The target is an SRPBCC family protein from Actinomycetes.

Target sequence: MTVKHTTFSLERTYPVPPARVFAAWADPVAKNRWFVSEGAHELDFRVGGQETIDGRAPDGGALNLVSTYHDIVPEQRIVYSSTLAGAGALATVSITTVELLPEGDGTRLVLTEQDTFLDDAEKPEWREQGTGDWLDKLGEELK

Starting binder: RDAAWREALEALAYMREHGFDAEADLAYRRFLIGYVLYGNMEPPLKAIRAALRRVKRAVRRRR

Modelled complex:
Amino acid sequence: MTVKHTTFSLERTYPVPPARVFAAWADPVAKNRWFVSEGAHELDFRVGGQETIDGRAPDGGALNLVSTYHDIVPEQRIVYSSTLAGAGALATVSITTVELLPEGDGTRLVLTEQDTFLDDAEKPEWREQGTGDWLDKLGEELK
Amino acid sequence: RDAAWREALEALAYMREHGFDAEADLAYRRFLIGYVLYGNMEPPLKAIRAALRRVKRAVRRRR
């Protein structure tokens, strides 16, 4: 099993100011709506704080996502690392940077993520597609 | 989602029944990622179907 490393960047434009986009990350209720598909969600949105998703399949099998926030510049930048573990085995470790740039009356969001895939449980293309889907859901949240 | 869950379980059961536990374990972890993280099980399920086809072919060759 060979460890794989990838980097991807995604961009989205939202028709709201950076403060609104930033608030959708900072507010646990808003974040839950656009980011969480399944499971218990906790968010401590501060440098050194953690965000967790503890999800369960119908048979009780567990998937755990844990993020730690490393840098937060209000309305401008969010940096965090994450681990993804399923059935007790670590699958993916990542570091993600989100940048918010004013663009007219709206915001251009640039997300850059570096991933380490420890085995074949998660494919890199699934991660990029899923992250794009989350950013589309963020767009719906901001309407 | 119920249908995808049921299909995945059937594939896992077949793999384990015929001694392909490592393949079943990987398939299960892929399913968990699709079910919990993405809310979209089609990409993981496609991979599980391919694995099942390989396992079934290997089982037939034992005869």
């Amino acid at each position: 099993m060979t460890v794989k490393h990838t980097t991807f960047s995604l961009e989205r434009t939202y028709p709201v100011p950076p403060a609104r986009v930033f608030a959708a990350w900072a507010d646990p209720v808003a974040k839950n709506r656009w980011f969480v598909s399944e499971g218990a969600h906790e968010l401590d949105f501060r440098v050194g704080g953690q965000e967790t998703i503890d999800g369960r399949a119908p048979d009780g099998g567990a998937l755990n996502l844990v993020s730690t926030y490393h840098d937060i510049v209000p309305e401008q930048r969010i940096v965090y690392s994450s681990t993804l573990a399923g059935a007790g085995a670590l699958a993916t470790v990542s570091i993600t940077t989100v940048e918010l740039l004013p663009e007219g009356d709206g915001t251009r969001l640039v997300l850059t993520e570096q991933d380490t895939f420890l085995d074949d449980a998660e494919k890199p293309e699934w991660r990029e597609q899923g992250t794009g889907d989350w950013l589309d859901k963020l767009g719906e949240e901001l309407k | 989602r119920d249908a995808a869950w049921r299909e995945a379980l059937e594939a896992l059961a077949y793999m384990r029944e015929h001694g392909f536990d490592a393949e079943a374990d990987l398939a299960y972890r892929r399913f968990l990622i699709g079910y919990v993280l993405y809310g979209n099980m089609e990409p993981p399920l496609k991979a599980i179907r391919a694995a099942l086809r390989r396992v079934k072919r290997a089982v037939r060759r034992r005869r």

All structures and binding effects described here are predicted by computation, and none is a laboratory measurement.

The first mutant is R29L/R30L, in the binder's second helix. In the starting design, our initial baseline, R29 forms a salt bridge with target D119, while R30 hydrogen-bonds to the backbone of target D120. Predicted binding is far weaker. Both leucines still touch the target around A121, but their side chains cannot make either polar interaction. That loss probably matters, though the cost cannot be divided between the two positions.

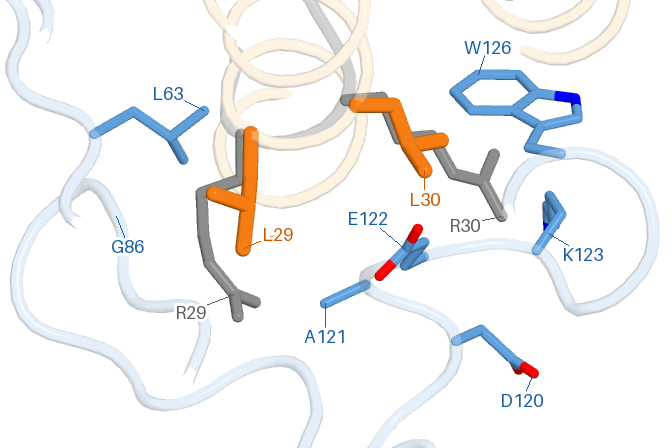
R29L/R30L near target G86, D120, A121, K123 and W126, with old side chains in gray, new ones in orange and target residues in blue. The close-ups each come from a single predicted structure, whose polar contacts are dashed; the text goes by what most predictions agree on, which may be fewer bonds.

R1E/L37E changes a loop arginine that pairs with target E38 and a helix 2 leucine that rests against target L84 and W134. By the model, this mutant is much less likely to bind. E1 finds no lasting partner, and E37 only grazes target L63. A salt bridge and a hydrophobic contact disappear together, and either loss could account for the drop.

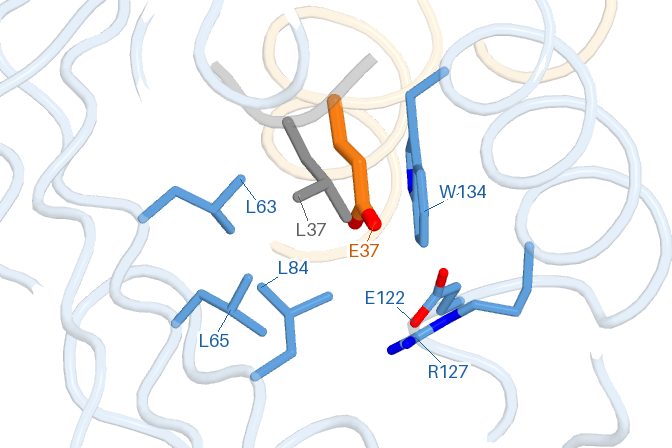
L37E with target L63, L84, E122 and W134.

L32Y/L37F turns two binder leucines into aromatics. L32 lies against target G61 and A87, and L37 against L84 and W134. The result is a poorer predicted binder. Y32 hydrogen-bonds to the target backbone from G61 to L63, and F37 adds target L63 and L65 to the leucine's partners. However, binder Y35 loses target E38 and A57, suggesting that the larger rings fit at their neighbors' expense.

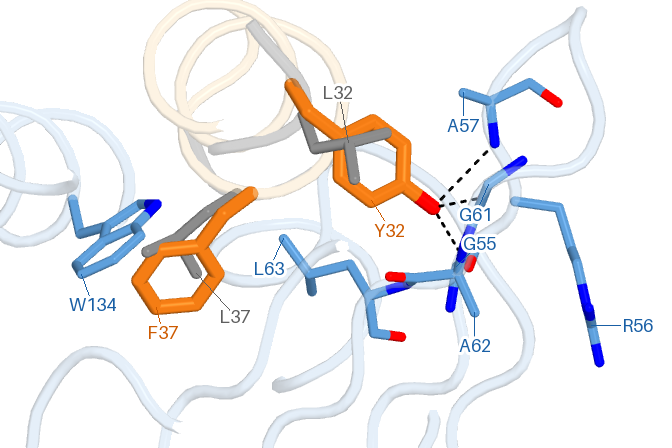
L32Y/L37F among target A57, G61, A62, L63 and W134.

L26K puts a positive charge on helix 2, where the leucine sits against target D120 and A121. It is far inferior by the score. The lysine makes a salt bridge with D120 but gives up the leucine's close packing. A likely explanation is that an ion pair competing with water is a poor trade for a snug nonpolar contact, even beside an acidic loop.

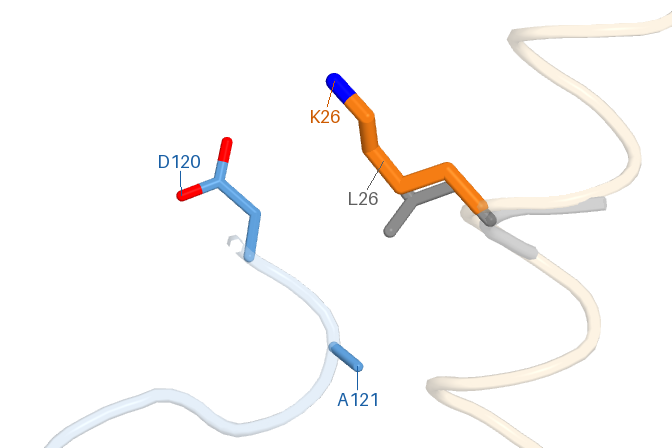
L26K beside target D120 and A121.

L26F offers the same target pair, D120 and A121, an aromatic ring in place of leucine. Predicted binding is weaker than for the baseline. The phenylalanine keeps both partners, so the contacts do not readily explain the decline. Taken with the larger penalty for lysine, it suggests that this position prefers a nonpolar side chain of leucine's size and shape.

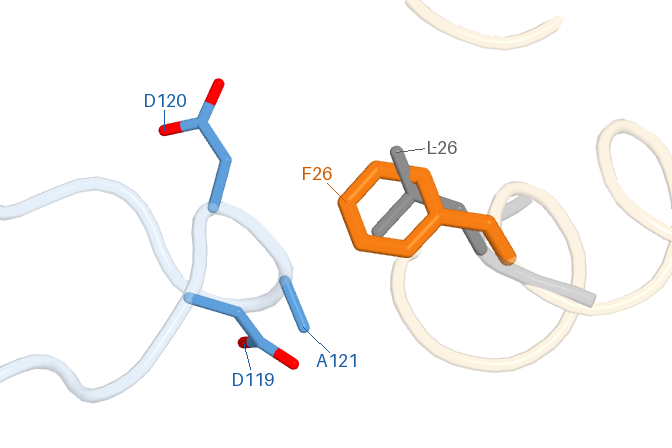
L26F beside target D119, D120 and A121.

L32N/G39Q introduces two amides. One replaces the leucine touching target G61 and A87, and the other a loop glycine that just brushes target S37. The model finds this mutant far less likely to bind. It cannot place the binder reliably, so there are no new contacts to interpret. Lost hydrophobic packing and lost loop flexibility are both plausible causes.

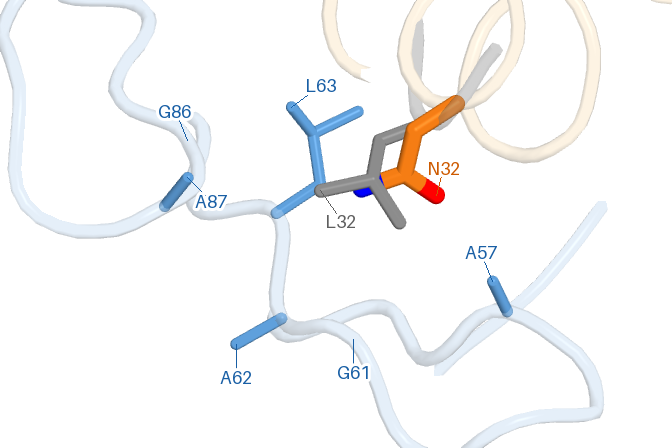
L32N with target G61, L63, G86 and A87.

L32Q/Y38G again changes the leucine next to target G61 and A87, along with a tyrosine that hydrogen-bonds to target E122 and leans on W126 and G130. This is a much poorer predicted binder. Q32 finds hydrogen bonds to the backbone of target G61 and A62, but G38 has only a glancing contact with target S37. Stripping away the tyrosine is probably costly, although the glutamine may contribute too.

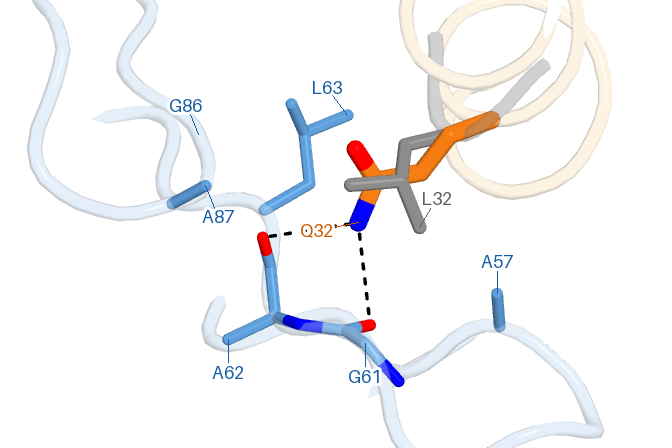
L32Q with target G61, A62, L63 and A87.

In R30N/V36L, the outgoing arginine bonds to the backbone of target D120 and lies near the positively charged K123. The valine covers target G55, R56 and L63. Predicted binding is essentially unchanged, and the starting design remains the baseline. N30 bonds to the backbones of target D120 and A121, while L36 extends to E38 and A57, which binder Y35 now loses. Contacts seem to be redistributed, or a gain at one position may cancel a loss at the other.

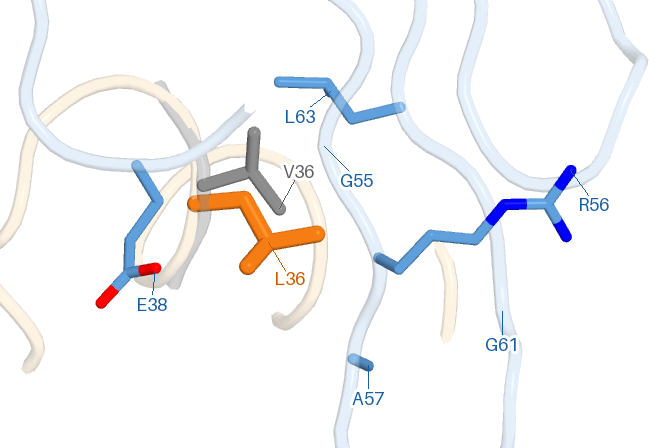
V36L among target E38, G55, R56, A57 and L63.

Y28H/L32E alters neighboring turns of helix 2. Y28 hydrogen-bonds to target D59 and rests on D59 and A87, while L32 meets target G61 and A87. By the score, the pair is inferior. H28 preserves the hydrogen bond without the packing, and E32 touches target A57 with its charge close to D59. Repulsion between the acids and the smaller ring at 28 could both play a part.

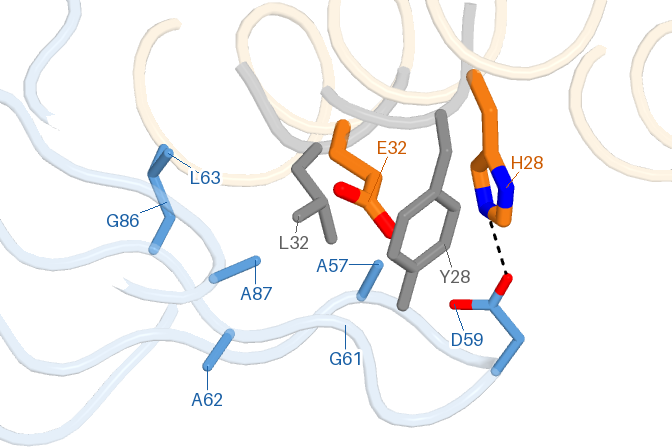
Y28H/L32E near target A57, D59, G61 and A87.

R30Q/L32M replaces the arginine that contacts target D120, A121 and W126, and the leucine beside target G61 and A87. Predicted binding is stronger, and this mutant becomes the baseline. Q30 keeps the backbone hydrogen bond and the packing without placing a positive charge near target K123. M32 spreads farther, adding target A57, A62 and G86. Either reduced repulsion or broader packing could be responsible, and this pair alone cannot separate them.

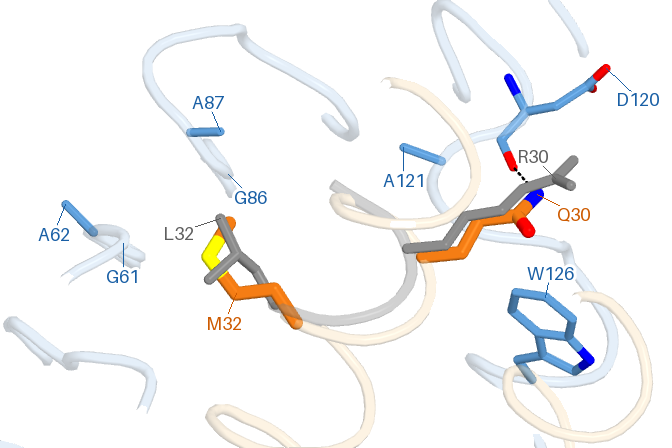
R30Q/L32M with target G61, G86, A87, D120, A121 and W126.

On that background, Q30R/N40E restores arginine where glutamine bonds to the backbone of target D120. It also changes a loop asparagine that skims target Q129 and D133. The mutant is far inferior by the score. R30 gains a salt bridge with target D120 but again sits near K123, and E40 has no stable contact. Like charges may be the trouble at either site, since position 40 is near the acidic D133.

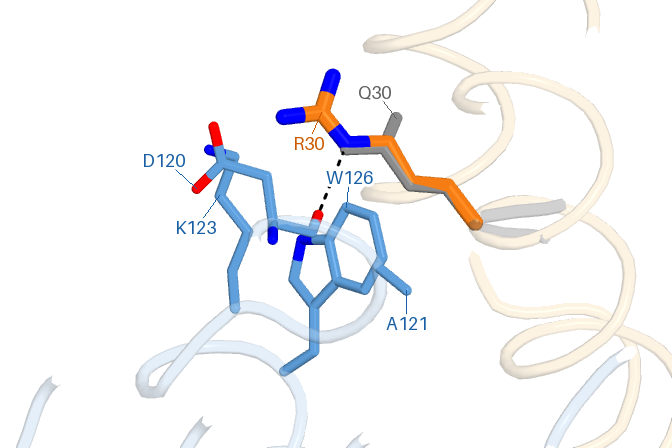
Q30R beside target D120, A121, K123 and W126.

R29Y/M32Y places two tyrosines on helix 2. In the baseline, R29 pairs with target D119 and bonds to the backbone of G86 and A89, while M32 spans the target segments around G61 and G86. Binding becomes much less likely, by the model. Y29 retains the backbone bonds but loses the salt bridge. Y32 bonds extensively to the target backbone between G55 and L63 while leaving G86 and A87. The new hydrogen bonds apparently cannot offset the missing charge pair, the added bulk, or both.

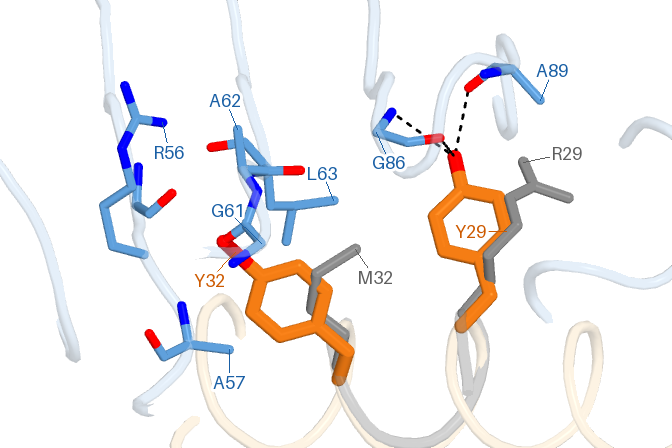
R29Y/M32Y among target G55, A57, G61, L63, G86 and A89.

A11I/M32L enlarges a helix 1 alanine that has no regular target contact, and returns leucine to the spot where methionine touches target A57, G61, A62, G86 and A87. This is a better predicted binder, and the baseline now carries A11I and R30Q. L32 contacts target G61, G86 and A87, and binder Y35 regains target A57. I11 stays off the interface. It might improve packing within the binder, but the contacts give no clear explanation for the gain.

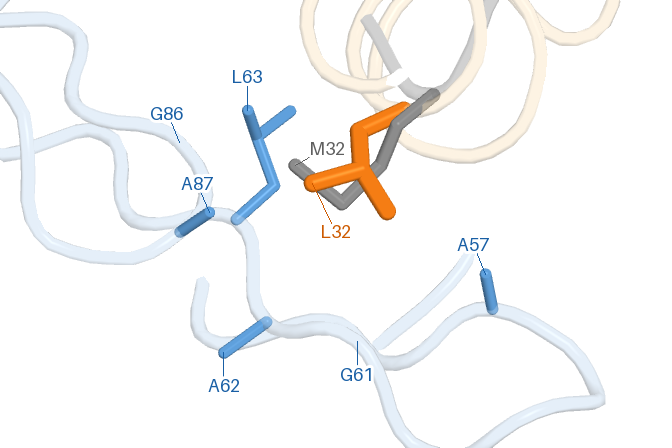
M32L with target A57, G61, G86 and A87.

L32F/L37R exchanges the leucine against target G61, G86 and A87 for a ring, and the one against target L84 and W134 for a charged side chain. Predicted binding weakens sharply. F32 broadens its contacts, and R37 keeps the leucine's partners while hydrogen-bonding to the backbone of target F35. Burying a charge among hydrophobic residues may cost more than that bond returns, and the ring may add crowding.

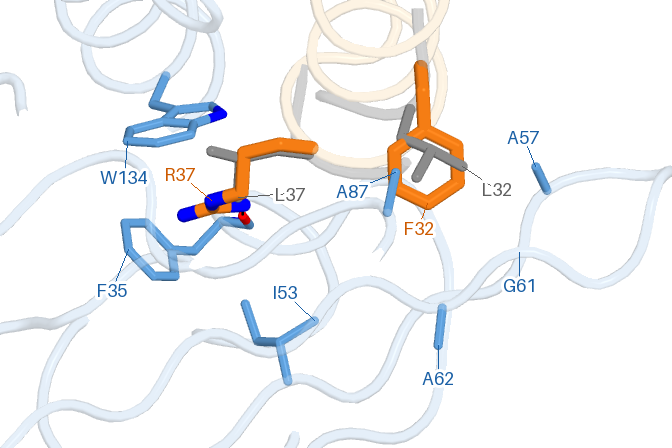
L32F/L37R near target F35, A57, G61, A87 and W134.

V36R/A47S changes the valine lying over target G55, R56, A57 and L63, plus a helix 3 alanine at the edge of target W126. The score puts it far below the baseline. R36 forms a salt bridge with target E38 and bonds to the R56 backbone, but no longer packs along G55 to A57. S47 remains peripheral. As with L26K, trading packing for an ion pair looks unfavorable, though the serine's share is unknown.

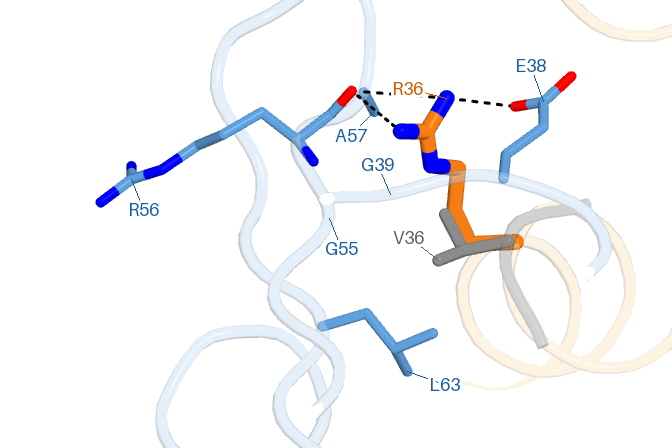
V36R among target E38, G55, R56, A57 and L63.

W5L/N40Y shrinks the helix 1 tryptophan that covers target A57, P58 and D59, and enlarges the loop asparagine loosely adjoining target Q129 and D133. The outcome is a much poorer predicted binder. Y40 hydrogen-bonds to target D133 and the G130 backbone, but L5 reaches only P58, and binder R1 loses its salt bridge with target E38. Losses around the tryptophan plausibly outweigh the new bonds, although Y40 could carry its own cost.

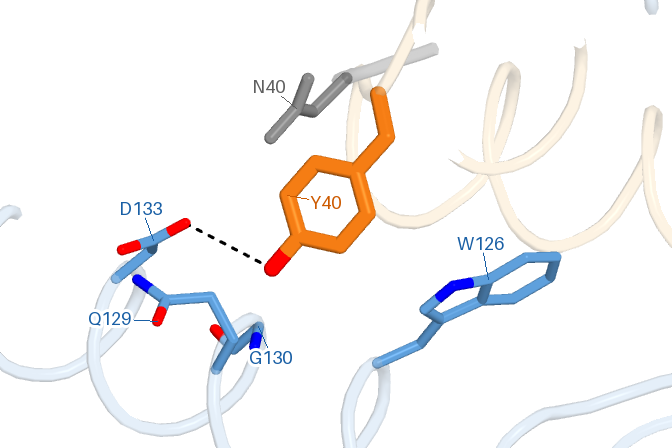
N40Y beside target W126, Q129, G130 and D133.

F31G removes a helix 2 side chain that has no consistent contact with the target. The mutant is superior by the score, so F31G joins A11I and R30Q in the baseline. Glycine makes no contact either, but binder Y28 picks up target A87, and binder Y38 picks up W126. The effect seems indirect. Glycine usually destabilizes helices, yet removing the ring may let this one settle more comfortably against the target.

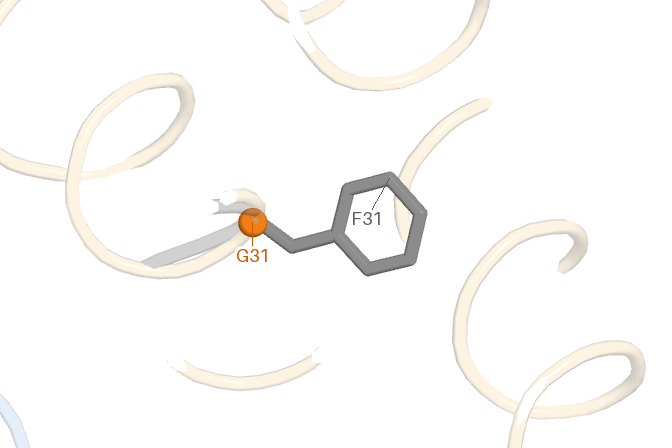
F31G, with no target residue close enough to be drawn.

L32F/L37K revisits the two leucines, one facing target G61, G86 and A87 and the other facing L84 and W134. According to the model, it is far less likely to bind. F32 shifts toward target A57, A62 and L63, away from G86 and A87. K37 forms a salt bridge with target E122, but lies near the like-charged R127 and still against the hydrophobic pair. That environment probably suits a charge poorly, though the ring's effect cannot be separated out.

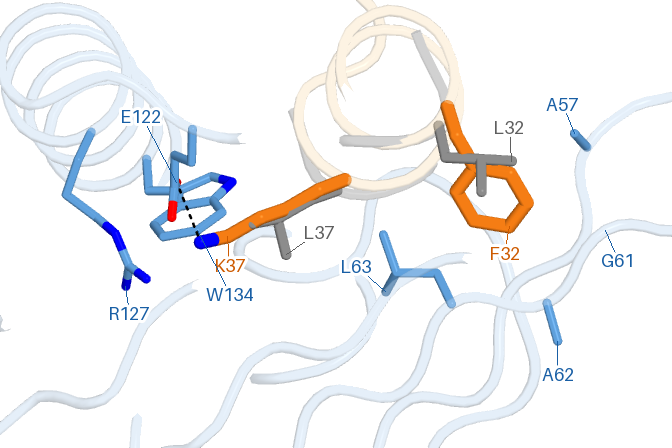
L32F/L37K with target A57, G61, L63, E122, R127 and W134.

L32M changes only the leucine that contacts target G61, G86 and A87. Predicted binding is about the same, so the baseline keeps leucine. Methionine gains target A62 and L63 and gives up A87, apparently an even exchange. If that equivalence holds in the earlier backgrounds, R30Q and A11I are the likely sources of the gains in their respective pairs.

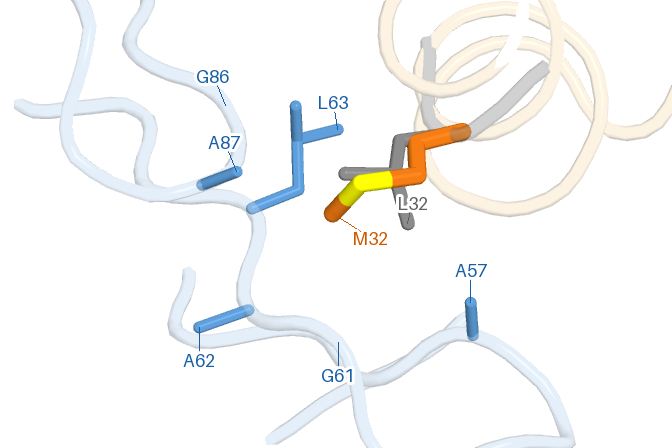
L32M with target G61, A62, L63, G86 and A87.

The best design overall is A11I/R30Q/F31G. It is a far better predicted binder than the start, and its interface is modelled with confidence.

Final binder: RDAAWREALEILAYMREHGFDAEADLAYRQGLIGYVLYGNMEPPLKAIRAALRRVKRAVRRRR

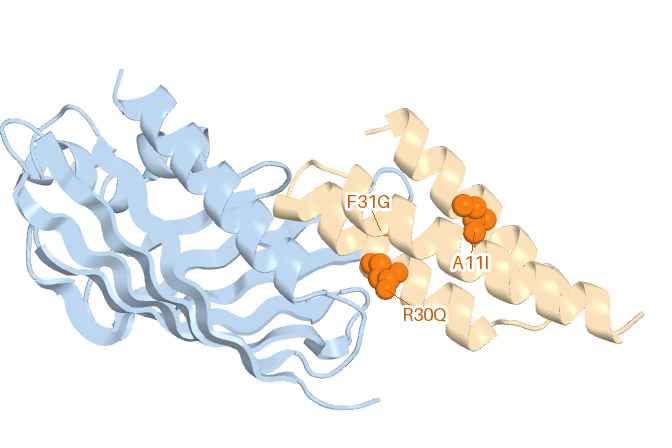
The whole final complex, with the target in pale blue, the binder in pale orange and the A11I, R30Q and F31G substitutions as orange spheres.

The predictions favor a binder whose second helix lays medium-sized nonpolar side chains against this target. Binder L26 meets target D120 and A121, I33 meets L84 and A121, V36 covers G55 to A57 and L63, and L37 rests on L84 and W134. Binder position 32 takes leucine or methionine, between target G61 and G86. Aromatics surround this core in the best design: binder W5 and Y35 lie on target A57 and P58, Y28 bonds to D59, and Y38 bonds to E122 and R127 while packing against W126 and W134.

Along the target's D119 to K123 loop, the favored arrangement is an arginine at binder position 29 to pair with D119, and a neutral glutamine at 30 to bond to the backbone without repelling K123. Away from the interface, the predictions favor glycine over phenylalanine at binder position 31, and probably isoleucine at 11.

The predictions argue against lysine or phenylalanine at binder position 26. With less certainty, because these substitutions come in pairs, they also disfavor charges at 36 or 37, polar or aromatic residues at 32, and giving up W5, R29 or Y38. On this target, an extra salt bridge or hydrogen bond seldom improves predicted binding when it displaces a well-fitted nonpolar contact.